Lessons from mutating a nanobody against DNA polymerase III subunit chi

The target is DNA polymerase III subunit chi from Burkholderiales: MTLHVSFYSDAADPLHFACRLIRRALASGKPVGVCVDAAQATRLDELLWSFDAAEFIPHRRWDGATAPAPGEVLLVDDAARLPHRGLLLNLRDDMPSDALAFERVLEVIGQAPERVQAGRARYRVYQQSGAKLDHFSAAG

The starting nanobody, numbered sequentially like the target: QVQLVESGGGLVRTGGSLRLSCAASGSTSGLGGMKWYRQAPGLQREWIATIDNKGDVDYASSVEGRFTGSRENEETVYLYLNNLEPEDTAVYYCEVTNWADDETYWGQGTQVTVSS

The predicted pose of the binder on its target:
């Protein structure tokens, strides 16, 4: 299976855009994990609680032990900790650990120059690894 | 470096059909979706379709319903032009971008001429 990576660049609010992507990713029926640092995990958790008043997005920070509920989105600071290799949404600058073992990676890139530079470095790594890549604008 | 070559253009009567192709060669791994543009005489280049690497197609409203895009493989896409009208006369170009390098590649274009 060839990894498919989708880059979403120029996001004015990467965490809010991530919430939209998470909702769409859950519609696939595949397990979803999010790689995010601790500070942003707190804010993402708050946003996921309020993002869709009609349909709550079940989620929690992964504790490494308690079995996740079906359809539960897991937040980790290291993708290797995820108990699955389905869909990974990456919000960190580092290359996700074990990234090539995932079915699909979603990369959300904000507007700050250092975030763009780090994102382009990861794009090149995926490229060199033979991943199938697509690029979209997250502007607006 | 990436090279794009369009083909399949020509002279066709109003109501006719053509199939355009775009073939990419060179360092094509990891390129984004391939796009079709056209440029009519005296006008700005107009985006008409994007074919992503999954084969999904997005169309400009000006051609939706008449033109159909498809992807043969990672390097080759087609654009089927149906129910052609004189207003469709243009040079048709394909385009692809490598986001990591901020590089955009264009083909030389293929001429489509629709006569009455």
């Amino acid at each position: 299976m060839t990894l498919h990576v989708s880059f979403y660049s120029d996001a004015a609010d990467p965490l809010h855009f991530a919430c939209r992507l998470i909702r769409r990713a859950l519609a696939s029926g595949k397990p979803v994990g999010v790689c995010v640092d601790a500070a942003q995990a707190t804010r993402l958790d708050e946003l996921l609680w309020s993002f869709d008043a009609a349909e709550f997005i079940p989620h929690r920070r992964w504790d490494g032990a308690t079995a996740p509920a079906p359809g539960e989105v897991l937040l980790v600071d290291d993708a290797a900790r995820l108990p699955h290799r389905g869909l990974l949404l990456n919000l960190r600058d580092d290359m996700p650990s074990d990234a090539l073992a995932f079915e699909r990676v979603l990369e959300v890139i904000g507007q700050a120059p250092e975030r763009v530079q780090a994102g382009r470095a990861r794009y090149r790594v995926y490229q060199q690894s033979g991943a199938k890549l697509d690029h979209f604008s997250a502007a607006g | 470096q990436v090279q794009l070559v369009e083909s399949g253009g020509g002279l066709v009567r109003t109501g006719g059909s053509l199939r355009l192709s775009c073939a990419a060669s060179g360092s094509t791994s990891g390129l984004g979706g391939m796009k079709w543009y056209r440029q009519a005489p005296g006008l700005q280049r107009e985006w008409i379709a994007t074919i992503d690497n999954k084969g999904d197609v997005d169309y400009a409203s000006s051609v939706e319903g008449r033109f159909t895009g498809s992807r043969e493989n990672e390097e080759t896409v087609y654009l089927y032009l149906n129910n052609l009208e004189p207003e469709d006369t243009a040079v048709y170009y394909c385009e692809v971008t490598n986001w990591a390098d901020d590089e955009t590649y264009w083909g030389q274009g293929t001429q489509v001429t629709v006569s009455s």

All structures here are computed, and every effect on binding is a prediction that no experiment has tested.

Could L to S at position 31, in CDR1, cost the binder some of its grip on the target? Yes, the predicted grip loosens. L31 only grazes the target's Y123, Q127 and L133, yet with serine the binder has no reliable placement. Even light hydrophobic cover may be useful here.

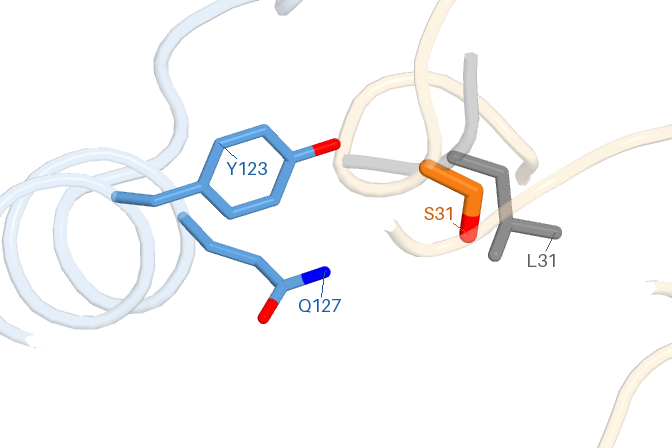
L to S at binder position 31 near the target's Y123 and Q127, with the old side chain gray, the new one orange and target residues blue. These views use one predicted model apiece and draw its polar contacts as dashes; the text goes by what most predictions agree on, which may be fewer bonds.

What happens to binding with G to E at position 32, also in CDR1? It is predicted to go down. G32 lies lightly against the target's Y123 and L133, and the mutant's position is uncertain. The loop may need glycine's small size or backbone freedom.

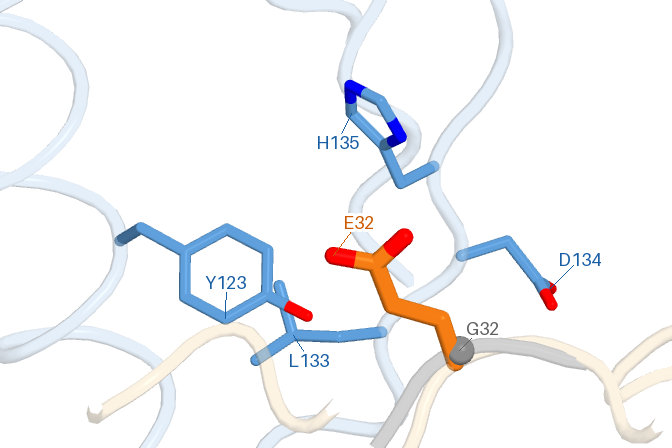
G to E at position 32, laid onto the earlier pose, with the target's Y123, L133, D134 and H135.

Does binding rise with three mutations together, G to T at position 30, K to Q at position 54 and A to Q at position 100? No, it is predicted to fall sharply. In CDR1, the backbone of G30 hydrogen-bonds to the target's Y123. In CDR2, K54 rests on the target's H4, near the like-charged R104. In CDR3, A100 lies against the target's Y123 and R124. The mutant finds no dependable fit, and we cannot single out a cause.

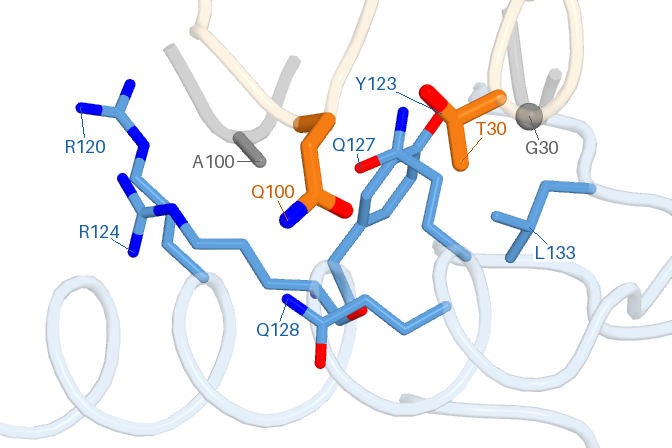
G to T at position 30 and A to Q at position 100, laid onto the earlier pose, with the target's R120, Y123, R124 and Q127.

Would A to W at position 100 make the binder worse or better? Worse, by prediction. A100 sits against a target helix at Y123 and R124, its backbone hydrogen-bonded to R124. With tryptophan the docking becomes uncertain, perhaps because the large ring does not suit so close an approach.

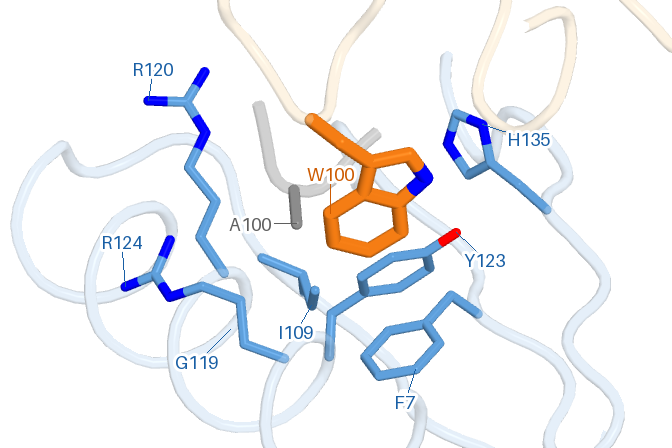
A to W at position 100, with target residues including F7, R120, Y123 and R124.

Should G to L at position 30 bind worse than the current lead, still our starting design? Yes, it is expected to bind far worse. G30 reaches the target's Y123 through its backbone, and the leucine mutant has no convincing binding mode. A side chain may crowd or reshape this turn, which would fit the earlier threonine too.

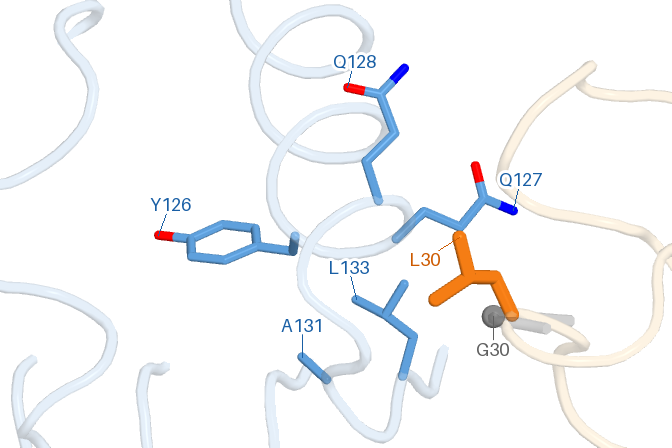
G to L at position 30, laid onto the earlier pose, with the target's Y126, Q127, A131 and L133.

Is A to S at position 100 beneficial, detrimental or neutral? Strongly detrimental, the prediction says. Serine is barely larger than alanine, yet the fit against the target's Y123 and R124 is no longer assured. Taken with tryptophan and glutamine, this suggests a need for something both small and nonpolar.

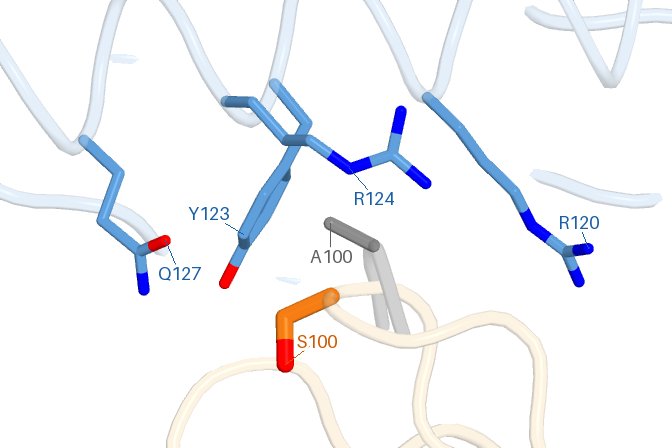
A to S at position 100, with the target's R120, Y123, R124 and Q127.

Could D to N at position 102, in CDR3, weaken the binder's hold? Yes, the predicted hold weakens greatly. D102 leans on the target's R120, and the mutant cannot be placed with confidence. Asparagine keeps the shape but removes the charge, so attraction to the arginine probably matters, even without a salt bridge at this stage.

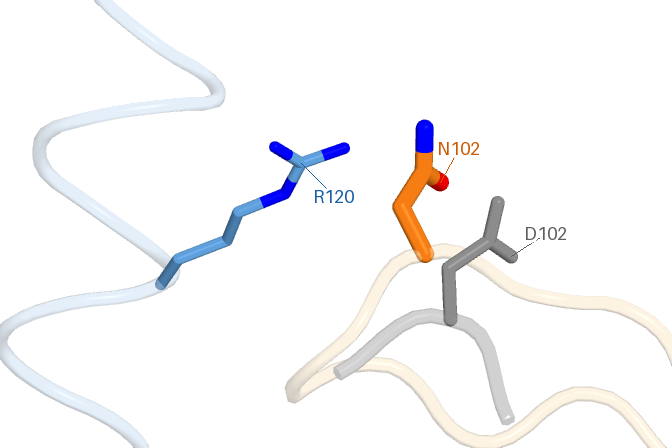
D to N at position 102, with the target's R120.

What happens to binding with N to P at position 53, in CDR2? It is expected to go down. N53 lies along a target strand, touching K132 and hydrogen-bonding to the backbone of L133 and, through both side chain and backbone, to D134. Proline cannot donate hydrogen bonds, which may be why this mutant has no settled placement.

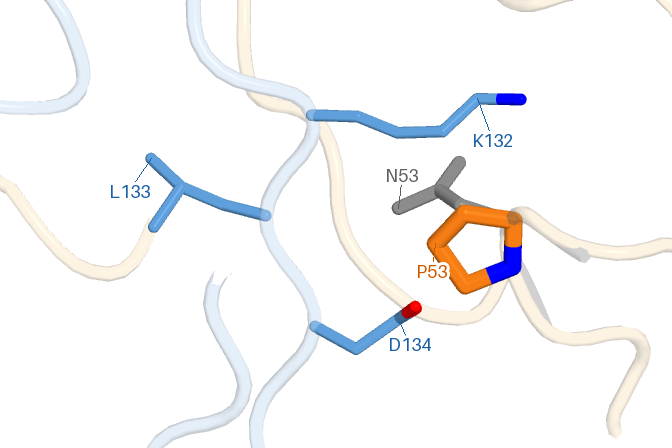
N to P at position 53, laid onto the earlier pose, with the target's K132, L133 and D134.

Does binding rise after N to Q at position 53? No, it falls in the prediction, and the placement is again doubtful. Glutamine keeps the amide but adds a carbon, plausibly overshooting the target's L133 and D134.

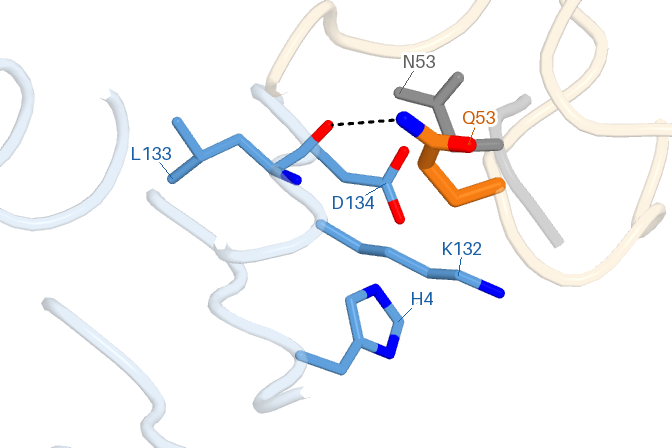
N to Q at position 53, with the target's H4, K132, L133 and D134.

Would D to Y at position 101, in CDR3, make the binder worse or better? Better, by prediction. D101 forms a salt bridge with the target's R124, whereas tyrosine lies against that arginine and hydrogen-bonds to Q127. An aromatic ring is a good partner for arginine's flat, charged end. The binder also shifts: its N53 trades bonds at the target's L133 and D134 for contacts with H135 and F136, and its D52 escapes the like-charged D134, although its K54 nears the target's R24. The gain may therefore be partly indirect. This mutant becomes the current lead.

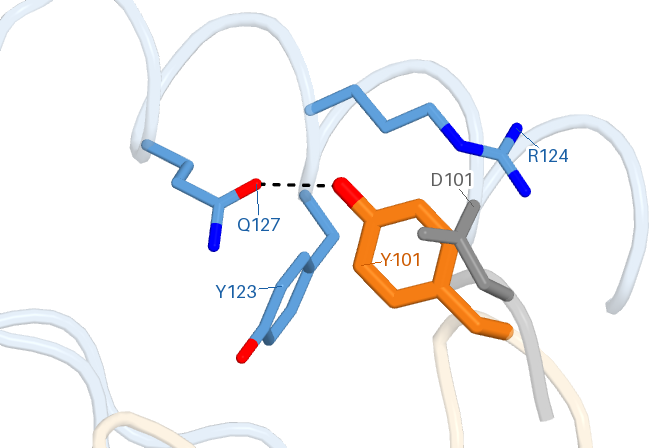
D to Y at position 101, with the target's Y123, R124 and Q127.

Should N to T at position 98, in CDR3, bind worse than the current lead? Yes, it is predicted to bind far worse, with no trustworthy placement. N98 now only brushes the target's Y123, so the contacts do not explain the loss. It may help to shape the loop.

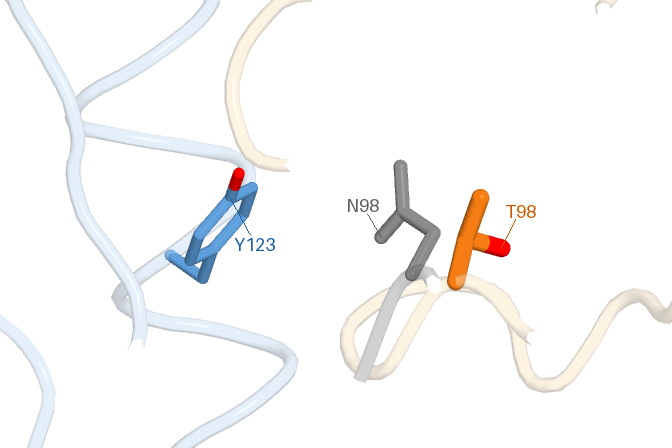
N to T at position 98, with the target's Y123.

Is the combination of N to P at position 53, K to R at position 54 and T to I at position 97 beneficial, detrimental or neutral? Beneficial, as modelled. In CDR2, N53 and K54 both touch the target's F136, and N53 bonds to the backbone of H135. After another shift, P53 rests on the target's H4 and K132, while R54 forms a salt bridge with the target's E103 and bonds to the backbones of T2 and E103. In CDR3, T97 has no lasting contact, but I97 touches the target's H135 and bonds through its backbone to Y123. The binder's G32 and G33 also pair with the backbone of the target's L133, while Y101 loses its bond to Q127.

No one mutation can take the credit. Proline did poorly alone in the starting design, so it may be tolerated only in this setting, or be offset by its companions. All three carry forward in the current lead.

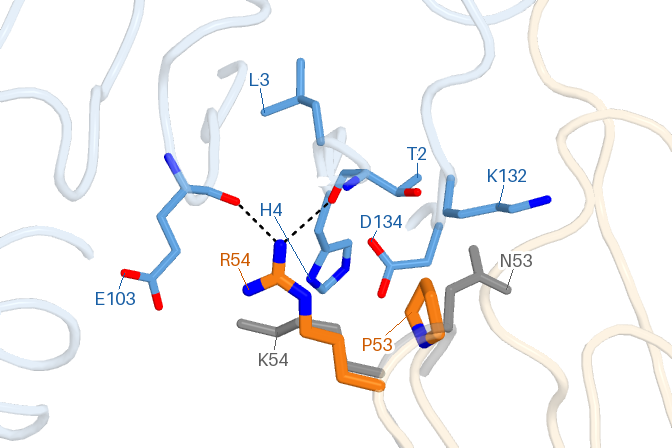
N to P at position 53 and K to R at position 54, the old binder laid onto the new pose, with the target's T2, H4, E103, K132 and D134.

Could S to N at position 29, in CDR1, cost the binder some grip? No, the predicted grip tightens. S29 just skims the target's Q127. Asparagine touches the target's K132 and L133 and hydrogen-bonds to the backbones of A131 and L133, while its own backbone bonds to Y123. An amide, both donor and acceptor, suits exposed backbone. As the binder moves, its G32 and G33 give up their pairing with L133, and its P53 settles on the target's D134 and F136. N29 joins the current lead.

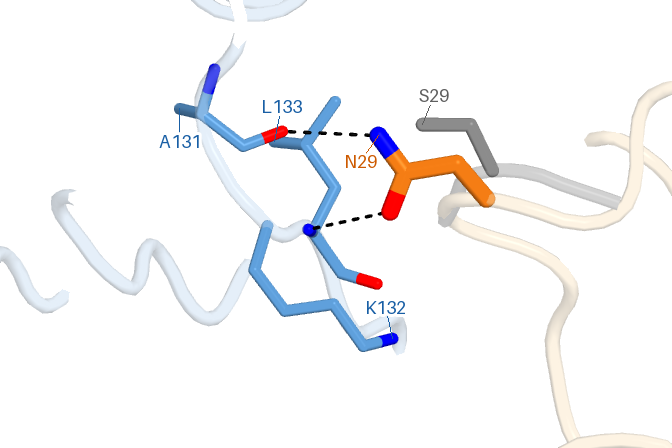
S to N at position 29, the old binder laid onto the new pose, with the target's A131, K132 and L133.

What happens to binding with G to Q at position 32? It is predicted to drop steeply. Glutamine presses on the target's H135, which glycine hardly reaches, and the binder's D102 gains a salt bridge with the target's R120. The binder's Y101 loses a bond to Q127, one that comes and goes among these designs. These contacts hardly account for so large a drop, but as with glutamate, the loop may depend on glycine.

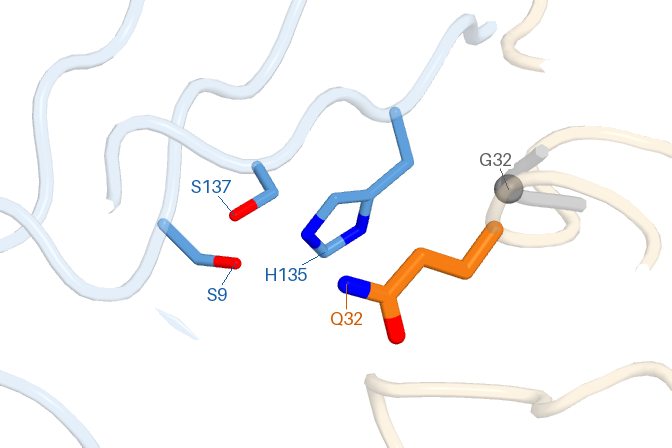
G to Q at position 32, with the target's S9, H135 and S137.

Does binding rise after P to T at position 53? Yes, it is predicted to rise. Proline only rests against the target's D134 and F136. Threonine touches K132 and D134, hydrogen-bonds to H4 and D134, and bonds to D134 through its backbone too. A short polar residue seems well matched to these strands. The binder shifts again, bringing its L31 onto the target's Y123 and moving its N29 to Q127, away from A131, K132 and L133. This mutant is now the current lead.

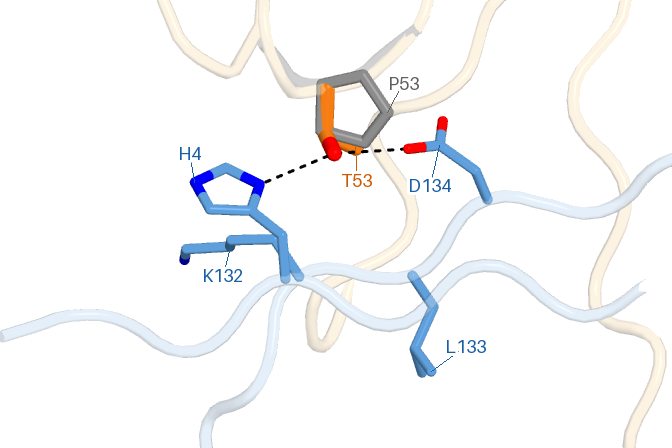
P to T at position 53, the old binder laid onto the new pose, with the target's H4, K132, L133 and D134.

Would W to N at position 99, in CDR3, make the binder worse or better? Far worse, by prediction. W99 fills a pocket between the target's strands and helix, touching F7, S9, I109, V116, G119, R120, Y123 and H135, with hydrogen bonds to H135 and, from its backbone, to R120. Asparagine is presumably too small and polar for that space, and no clear binding mode remains.

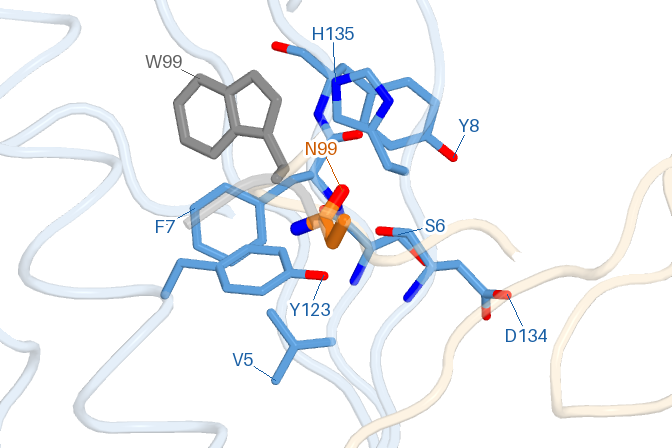
W to N at position 99, laid onto the earlier pose, with target residues including F7, Y123 and H135.

Should a mutant with L to A at position 31, R to Y at position 54 and D to Y at position 102 bind worse than the current lead? Yes, it is expected to bind far worse. Position 31 goes from lying on the target's Y123 to barely reaching L133. Position 54 keeps the target's H4 and swaps the like-charged R104 for K132. Position 102 exchanges its salt bridge with the target's R120 for a hydrogen bond and packing. The binder gains a few hydrogen bonds elsewhere, but its N29 and G30 lose the target's Q127 and L133. We cannot divide the blame, though the earlier single mutants make positions 31 and 102 suspects.

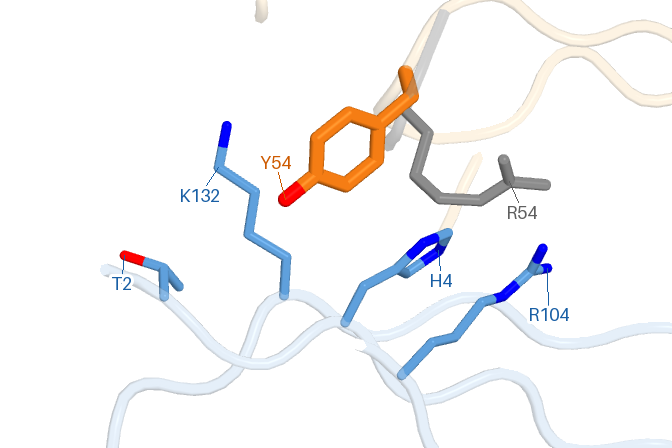
R to Y at position 54, with the target's T2, H4, R104 and K132.

The best design overall carries N29, T53, R54, I97 and Y101, and is predicted to bind far better than the start, with a confidently modelled interface: QVQLVESGGGLVRTGGSLRLSCAASGSTNGLGGMKWYRQAPGLQREWIATIDTRGDVDYASSVEGRFTGSRENEETVYLYLNNLEPEDTAVYYCEVINWAYDETYWGQGTQVTVSS

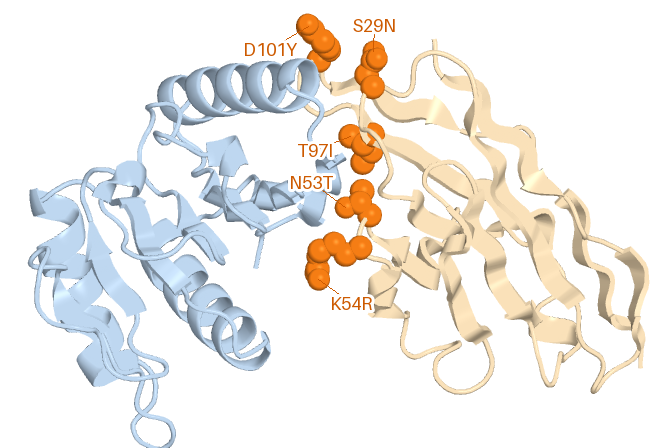
The final complex, with the target pale blue, the binder pale orange and the side chains that differ from the start as orange spheres.

What, then, does this target want? The predictions favor a CDR3 anchored by a large aromatic, W99, in the pocket lined by the target's F7, I109, Y123 and H135. Along the target's helix, they favor small nonpolar A100 against Y123 and R124, aromatic Y101 on R124, and acidic D102 paired with R120.

In CDR1, they favor polar N29, finally beside the target's Q127, hydrophobic L31 on Y123, and glycines at 30 and 32, with G30 bonded to the backbone of the target's L133. In CDR2, short polar T53 bonds to the target's H4 and D134, and the framework's E74 adds a salt bridge with the target's K132. The merits of R54 and I97 are never isolated.

The predictions discourage side chains at binder positions 30 and 32, shrinking 31 or 99, bulk or polarity at 100, a longer amide at 53, threonine at 98 and loss of the charge at 102.